Residue replacements in a minibinder against a bacterial cupin

The target was a bacterial cupin type-2 domain-containing protein.

Target sequence: MDVETALNMISVVDLSEGKRTDLPDGSWVCELVSGPLNGAECTTMGFSTWRPGASTRQMVHETEEMAFIVSGEGKLSVGDKFVSYKAGQGVLIPAGVPHGVVNDSDQDMTMVYIFSHPEYPPTKAAGES

Starting binder, the initial working design: GRRRLSPEEEEELRREAARLLRELKRAADEGSDVETFEDIFYEALNLARRLEAFDDPSLARVGEKLWDAVQEVTRRYAERRRRREQ

Predicted starting complex, target first:
């Protein structure tokens, strides 16, 4: 592969250029890398902000999810249990694990999230058969 | 890649998109609780994703329009809710 071809394949996306999804509680998720957005073959990556008091529905992905907590702190809800995490930590959520995001602090929590899938993966709400 | 839909199937999806958006706007206007709003929100967002996945450009455009409208309503709902909670 020559340099000119390689340069045309590289994508650099500003946070303002991503595909943003606003949630009803004021939290938001912004996709920056994916198949649909910029031709990623295997992965999705984005940035998310979770408001104080955020508590999402628990979801089950068919593929792995990973995160790096950029700022703040919060919890992963798994059934009736919680796993705390905070800035500076990496998180692995294996495929098939029900999980939600909880921010019971008084500050926003932000993270980079990653799916091992080129777009939002096949996902079910926890408790669906 | 889905197969091409019949005109009736396309019209049904268009009606469903319009219905969900109307319900979402109503829930926002009434100041419904977040659980009620979320039920409609996720149903509408899921439909938008399904529509965008069609090879048919006109259905994909319906999905894009639904997505944009849902986002606008949701941003306003979240802002109004924040003000009430302050």
């Amino acid at each position: 592969m020559d340099v000119e071809t390689a340069l045309n394949m590289i994508s650099v996306v500003d946070l303002s250029e991503g595909k943003r999804t606003d949630l009803p509680d004021g939290s938001w998720v912004c996709e920056l890398v994916s198949g649909p957005l910029n031709g990623a073959e295997c992965t999705t990556m984005g940035f998310s902000t979770w408001r104080p008091g955020a508590s999402t529905r628990q979801m089950v992905h068919e593929t792995e999810e990973m995160a790096f907590i950029v700022s703040g702190e919060g919890k992963l809800s798994v059934g009736d249990k919680f796993v705390s995490y905070k800035a500076g930590q990496g998180v692995l959520i294996p495929a098939g694990v029900p999980h939600g995001v909880v921010n019971d602090s008084d500050q926003d929590m932000t993270m980079v999230y990653i799916f091992s899938h080129p777009e939002y993966p096949p996902t079910k709400a926890a408790g669906e058969s | 890649g889905r197969r091409r839909l019949s005109p009736e199937e396309e019209e049904e999806l268009r009606r469903e998109a319009a219905r969900l958006l109307r319900e979402l706007k109503r829930a926002a206007d009434e100041g419904s609780d977040v659980e009620t709003f979320e039920d409609i929100f996720y149903e509408a967002l899921n439909l938008a994703r399904r529509l965008e996945a069609f090879d048919d450009p006109s259905l994909a455009r319906v999905g894009e329009k639904l997505w944009d409208a849902v986002q606008e309503v949701t941003r306003r709902y979240a802002e109004r809710r924040r003000r009430r909670e302050q």

All structures and binding effects here are computed estimates that would need experiments to confirm them.

1. The E38Q/N46L/A53R variant was predicted to bind more strongly than the starting binder and became the working design. All these replacements lay in binder helix 2. Gln38 kept glutamate's contact with target Pro24 and added a hydrogen bond to the Ser55 backbone. Where Asn46 and Ala53 had lacked steady partners, Leu46 nestled against target Met59, Thr123, Lys124 and Ala125, and Arg53 met Pro122. This broader coverage plausibly outweighed lost salt bridges to target Arg57 and Lys19.

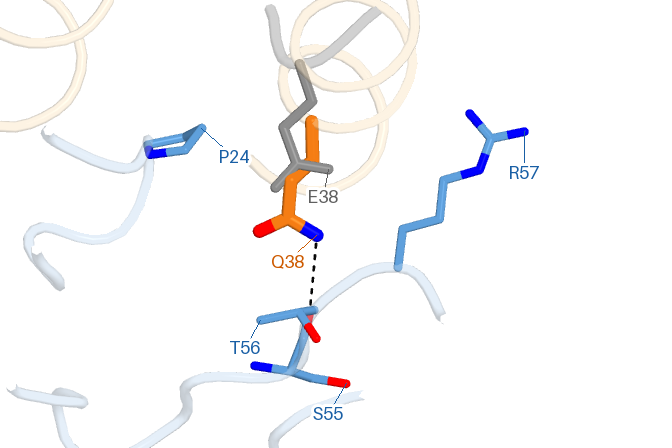
E38Q near target Pro24 and Ser55, with the old side chain gray, the new one orange and target residues blue. Dashes in these pictures mark polar contacts in a single prediction; the text goes by what most predictions agree on, which may be fewer bonds.

2. Y42S/T74V/R75N greatly weakened predicted binding, and the variant could not be placed reliably on the target. In the working design, Tyr42 lay against target Arg57 and Met59, while in helix 3 Thr74 touched Leu23 and Pro24 and Arg75 formed a salt bridge with Asp22. Serine lacks the ring's reach and asparagine the charge, so several losses may have combined.

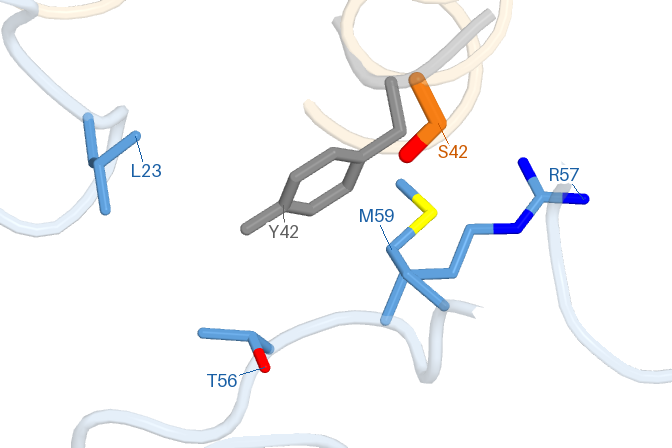
Y42S overlaid on the earlier design's pose, near target Arg57 and Met59.

3. According to the prediction, L46W/R75A/A78K bound far worse than the working design, with no dependable binding geometry. Tryptophan may have crowded leucine's site beside target Met59, and alanine could not pair with target Asp22. Lysine also added bulk where Ala78 had only grazed the target's Pro24 loop.

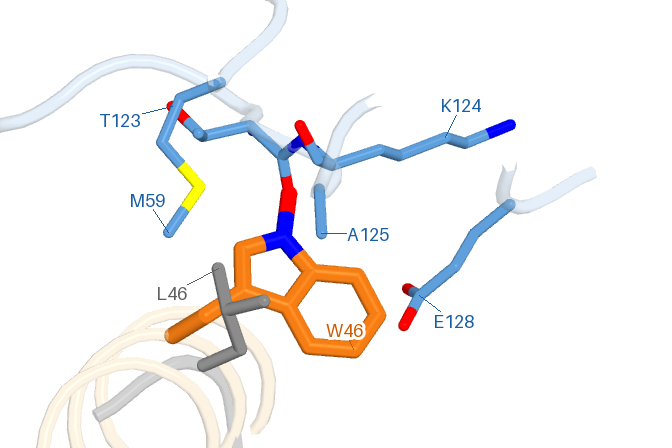
L46W near target Met59, Thr123, Lys124 and Ala125.

4. F41W/A78G/R81Q produced looser predicted binding than the working design. Trp41 retained phenylalanine's contacts with target Leu23 and Pro24 and also reached Thr21, but positions 78 and 81 gave up their faint contacts. Binder Val34 left Pro24, and Arg75 lost its salt bridge to Asp22. The larger ring may have gained its contact by displacing neighbors.

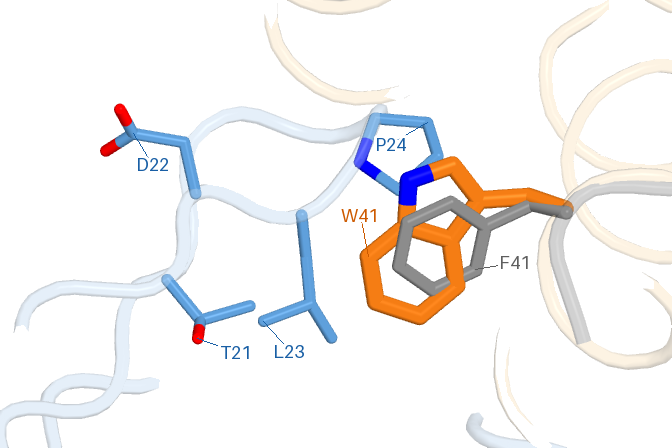
F41W near target Thr21, Leu23 and Pro24.

5. Judged against the working design, L46P/R53E/T74F conferred sharply diminished predicted binding and left the complex unresolved. Proline put a helix breaker in place of the leucine touching target Met59. Glutamate reversed the charge beside target Pro122, and phenylalanine demanded more room against Leu23 and Pro24. Any of these could have been responsible.

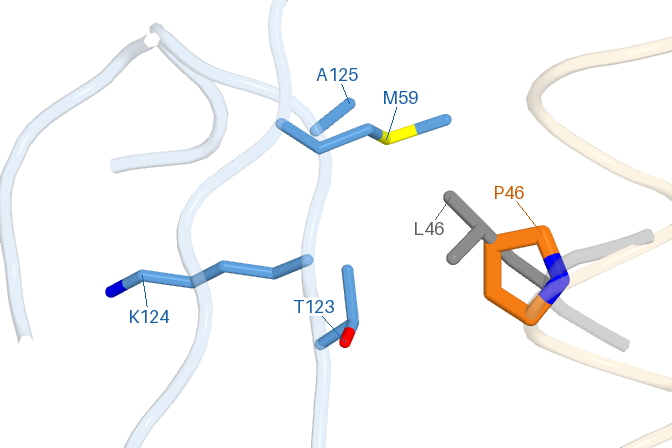
L46P overlaid on the earlier design's pose, near target Met59 and Ala125.

6. When E43Q/Q71V/Y77L was assessed, it was predicted to bind far less strongly than the working design, and its placement was uncertain. Glu43 had merely brushed target Arg57, but Gln71 had hydrogen-bonded to the Asp22 backbone, which valine's side chain cannot do. Leucine also removed the Tyr77 ring from target Pro24.

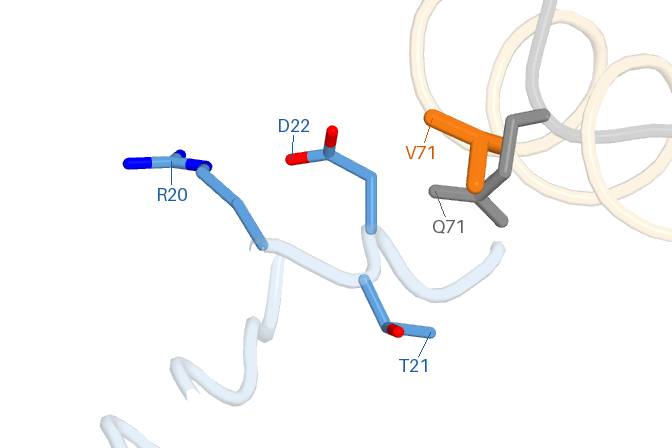
Q71V overlaid on the earlier design's pose, near target Thr21 and Asp22.

7. V34I/Y42L/R75E substantially weakened computed binding. Ile34 touched target Pro24 and Asp25 as valine had. Leu42 kept tyrosine's partners, Arg57 and Met59, and reached Ala125, which binder Leu46 lost. Glu75, however, placed a negative charge beside target Asp22, turning attraction into repulsion. That seemed the likeliest cost, despite a restored salt bridge from binder Asp39 to Arg57.

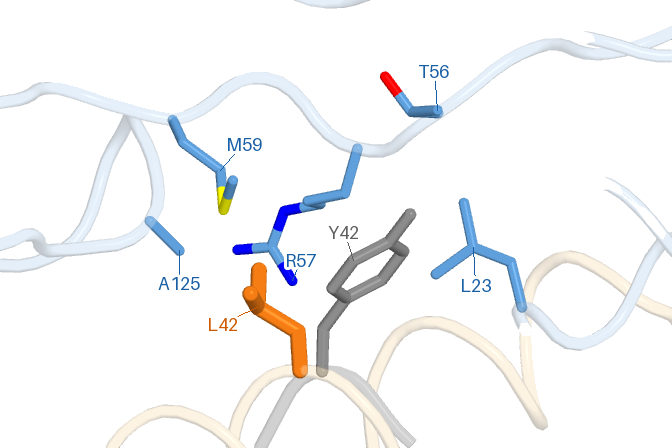
Y42L near target Arg57, Met59 and Ala125.

8. According to the prediction, F37W/F41Y/T74L bound much worse than the working design, and no convincing complex emerged. The original side chains all converged on target Pro24, with Phe41 and Thr74 also touching Leu23. Every replacement was larger, suggesting that this nonpolar cluster had little spare room.

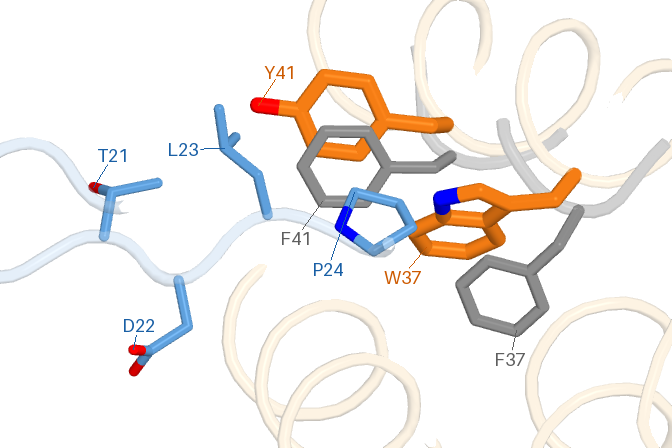
F41Y and F37W overlaid on the earlier design's pose, near target Leu23 and Pro24.

9. Compared with the working design, L46G/R75M/R81E produced looser computed binding. Glycine abandoned leucine's patch around target Met59, Met75 touched Asp22 without a salt bridge, and Glu81 had no steady partner. New salt bridges, from binder Glu52 to target Lys19 and binder Arg53 to target Glu119, apparently could not compensate.

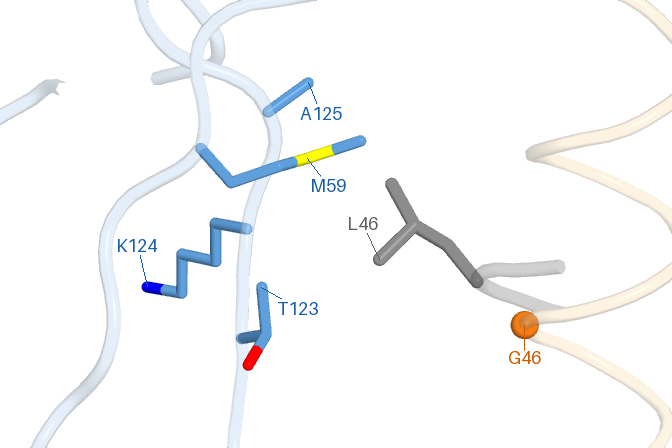
L46G near target Met59, Thr123, Lys124 and Ala125.

10. Judged against the working design, F41V/R53G/A78N greatly diminished predicted binding, leaving no trustworthy arrangement to inspect. Valine probably covered target Leu23 and Pro24 less fully than phenylalanine, glycine removed the side chain that met Pro122, and asparagine added a polar group beside the Pro24 loop.

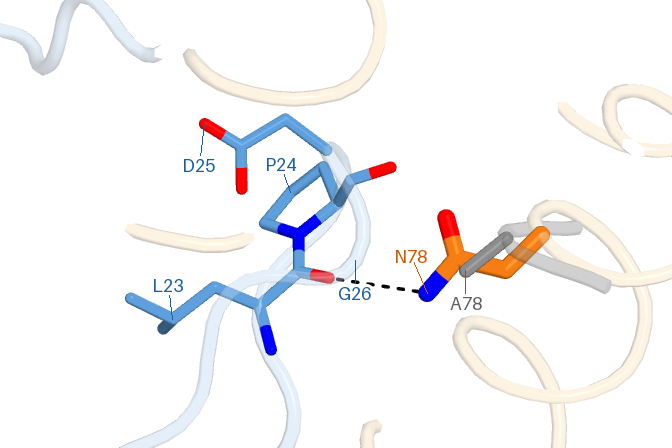
A78N near target Leu23, Pro24, Asp25 and Gly26.

11. On assessment, Y42E/A78P/R81E was expected to bind far less strongly than the working design and found no reliable position on the target. Glutamate replaced the ring lying against target Arg57 and Met59. Ala78 and Arg81 had made only glancing contacts, but proline could have distorted helix 3, which carried several others.

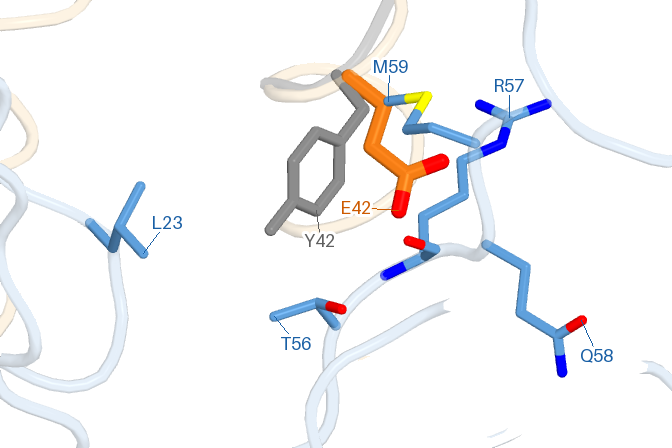
Y42E overlaid on the earlier design's pose, near target Arg57 and Met59.

12. G1N/P57A/W67Y improved predicted binding, and this variant became the working design. Trp67 had simply rested on target Thr21. Tyr67, with its hydroxyl-bearing ring, hydrogen-bonded to Thr21 and the Arg20 backbone and lay against Lys19. Binder Arg49 also gained a hydrogen bond to target Tyr120 and moved clear of the like-charged Lys19, although Leu46 lost Lys124. Binder positions 1 and 57 had no steady contacts before or after, but removing proline may have helped helix 3, so tyrosine could not take sole credit.

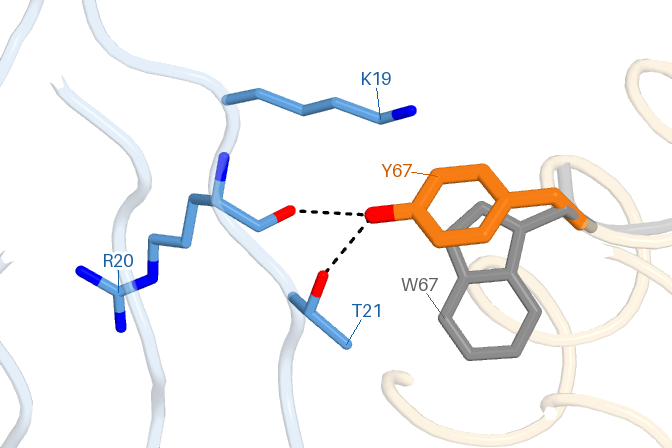
W67Y near target Lys19, Arg20 and Thr21.

13. According to the prediction, V34I/E43Y/R75K bound far worse than the new working design. Ile34 preserved valine's contacts, and Tyr43 reached target Glu128, whereas glutamate had skimmed Arg57. Lys75 still touched target Asp22 but formed no salt bridge, and binder Arg49 lost its hydrogen bond to Tyr120. Positive charge alone may not have reproduced arginine's pairing geometry.

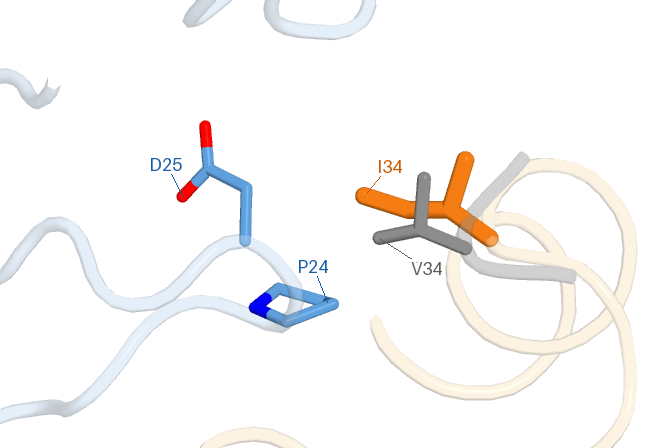
V34I near target Pro24 and Asp25.

14. V34I/Y42H/R49S produced looser predicted binding than the working design. Ile34 again kept the same partners. His42 retained target Arg57 but lost tyrosine's contacts with Thr56 and Met59, while Ser49 lost both the packing and the hydrogen bond with target Tyr120. The shorter side chains probably left helix 2 less well anchored.

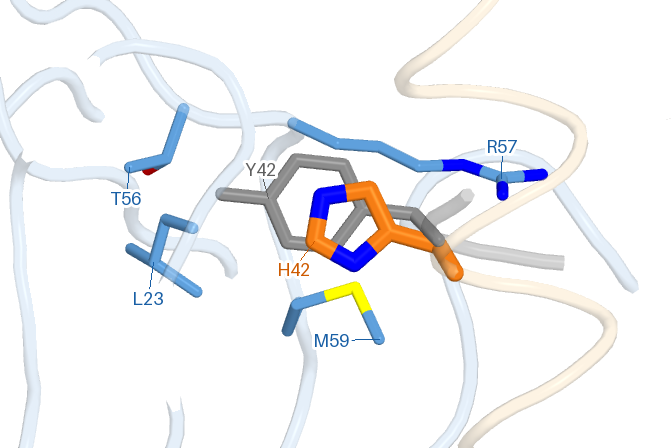
Y42H near target Thr56, Arg57 and Met59.

15. Judged against the working design, Y42E/L45M/A78G conferred essentially no change in predicted binding and was not carried forward. Glu42 gave up target Thr56 and Met59 but formed a salt bridge and a backbone hydrogen bond with Arg57, apparently a fair exchange. Met45 and Gly78 remained marginal, like their predecessors, and Leu46 regained target Lys124. This tolerance of glutamate pointed suspicion in variant 11 toward its companions, especially proline.

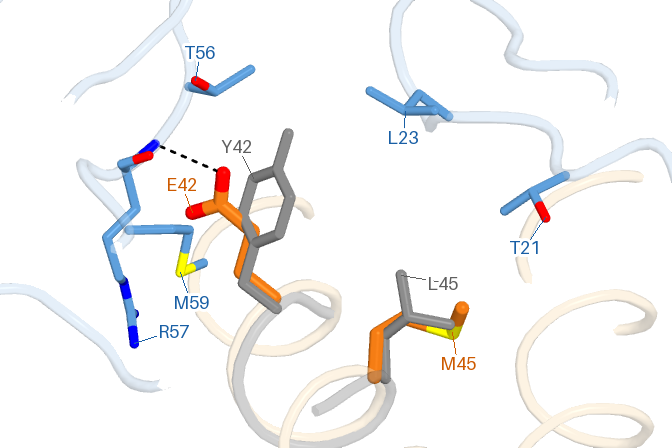
Y42E and L45M near target Thr21, Arg57 and Met59.

16. Assessed for binding, L46M/R53K/Q71V was predicted to be far weaker than the working design. Met46 kept target Met59 and Ala125 but lost Thr123, and Lys53 exchanged contact with Pro122 for a salt bridge to Glu119. Val71 still touched target Thr21 but lost the hydrogen bond to the Asp22 backbone, a plausible contributor to the decline.

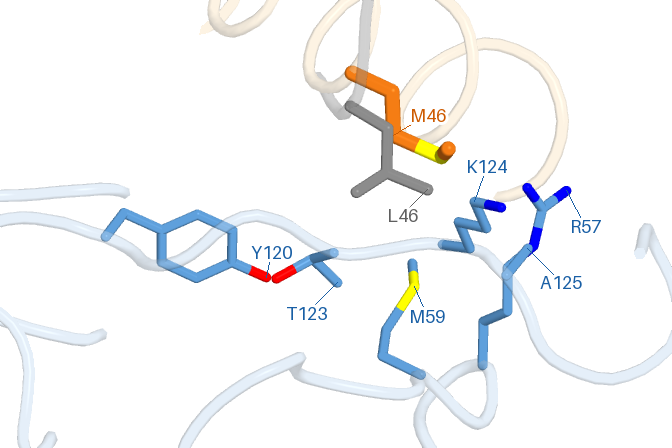
L46M near target Met59, Thr123 and Ala125.

The best design by prediction was therefore variant 12, which carried G1N/E38Q/N46L/A53R/P57A/W67Y relative to the start and had a confidently modelled interface.

Final sequence: NRRRLSPEEEEELRREAARLLRELKRAADEGSDVETFQDIFYEALLLARRLERFDDASLARVGEKLYDAVQEVTRRYAERRRRREQ

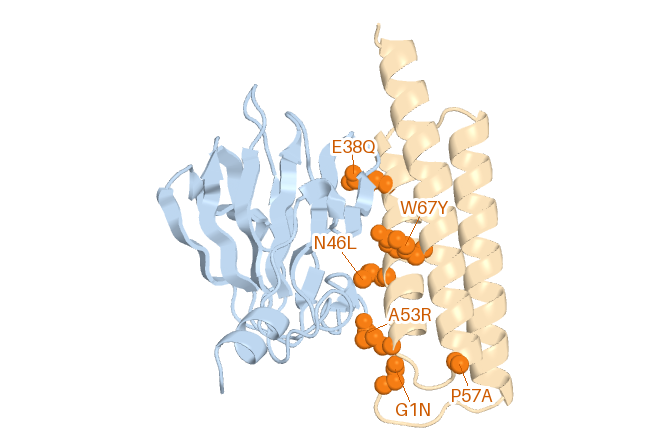
The whole final complex, with the target pale blue, the binder pale orange and side chains differing from the start as orange spheres.

Because replacements always came in groups, the preferences at single positions remained inferences. The predictions favored a close-fitting, largely nonpolar cluster around target Leu23 and Pro24, built from binder Val34, Phe37, Phe41, Thr74 and Tyr77. Along the target strand from Lys19 to Asp22, they favored polar partners: hydrogen bonds from Tyr67 and Gln71, and a salt bridge from Arg75.

On helix 2, they favored Gln38 for the target's Ser55 backbone, leucine at 46 for Met59, Thr123 and Ala125, and long arginines at 49 and 53 for Tyr120 and Pro122. Position 42 accommodated either a broad tyrosine ring or a glutamate paired with target Arg57. They argued against enlarging the side chains around Pro24, shrinking Phe41, putting proline within the helices, and replacing Leu46, Gln71 or Arg75, particularly with an acid facing target Asp22.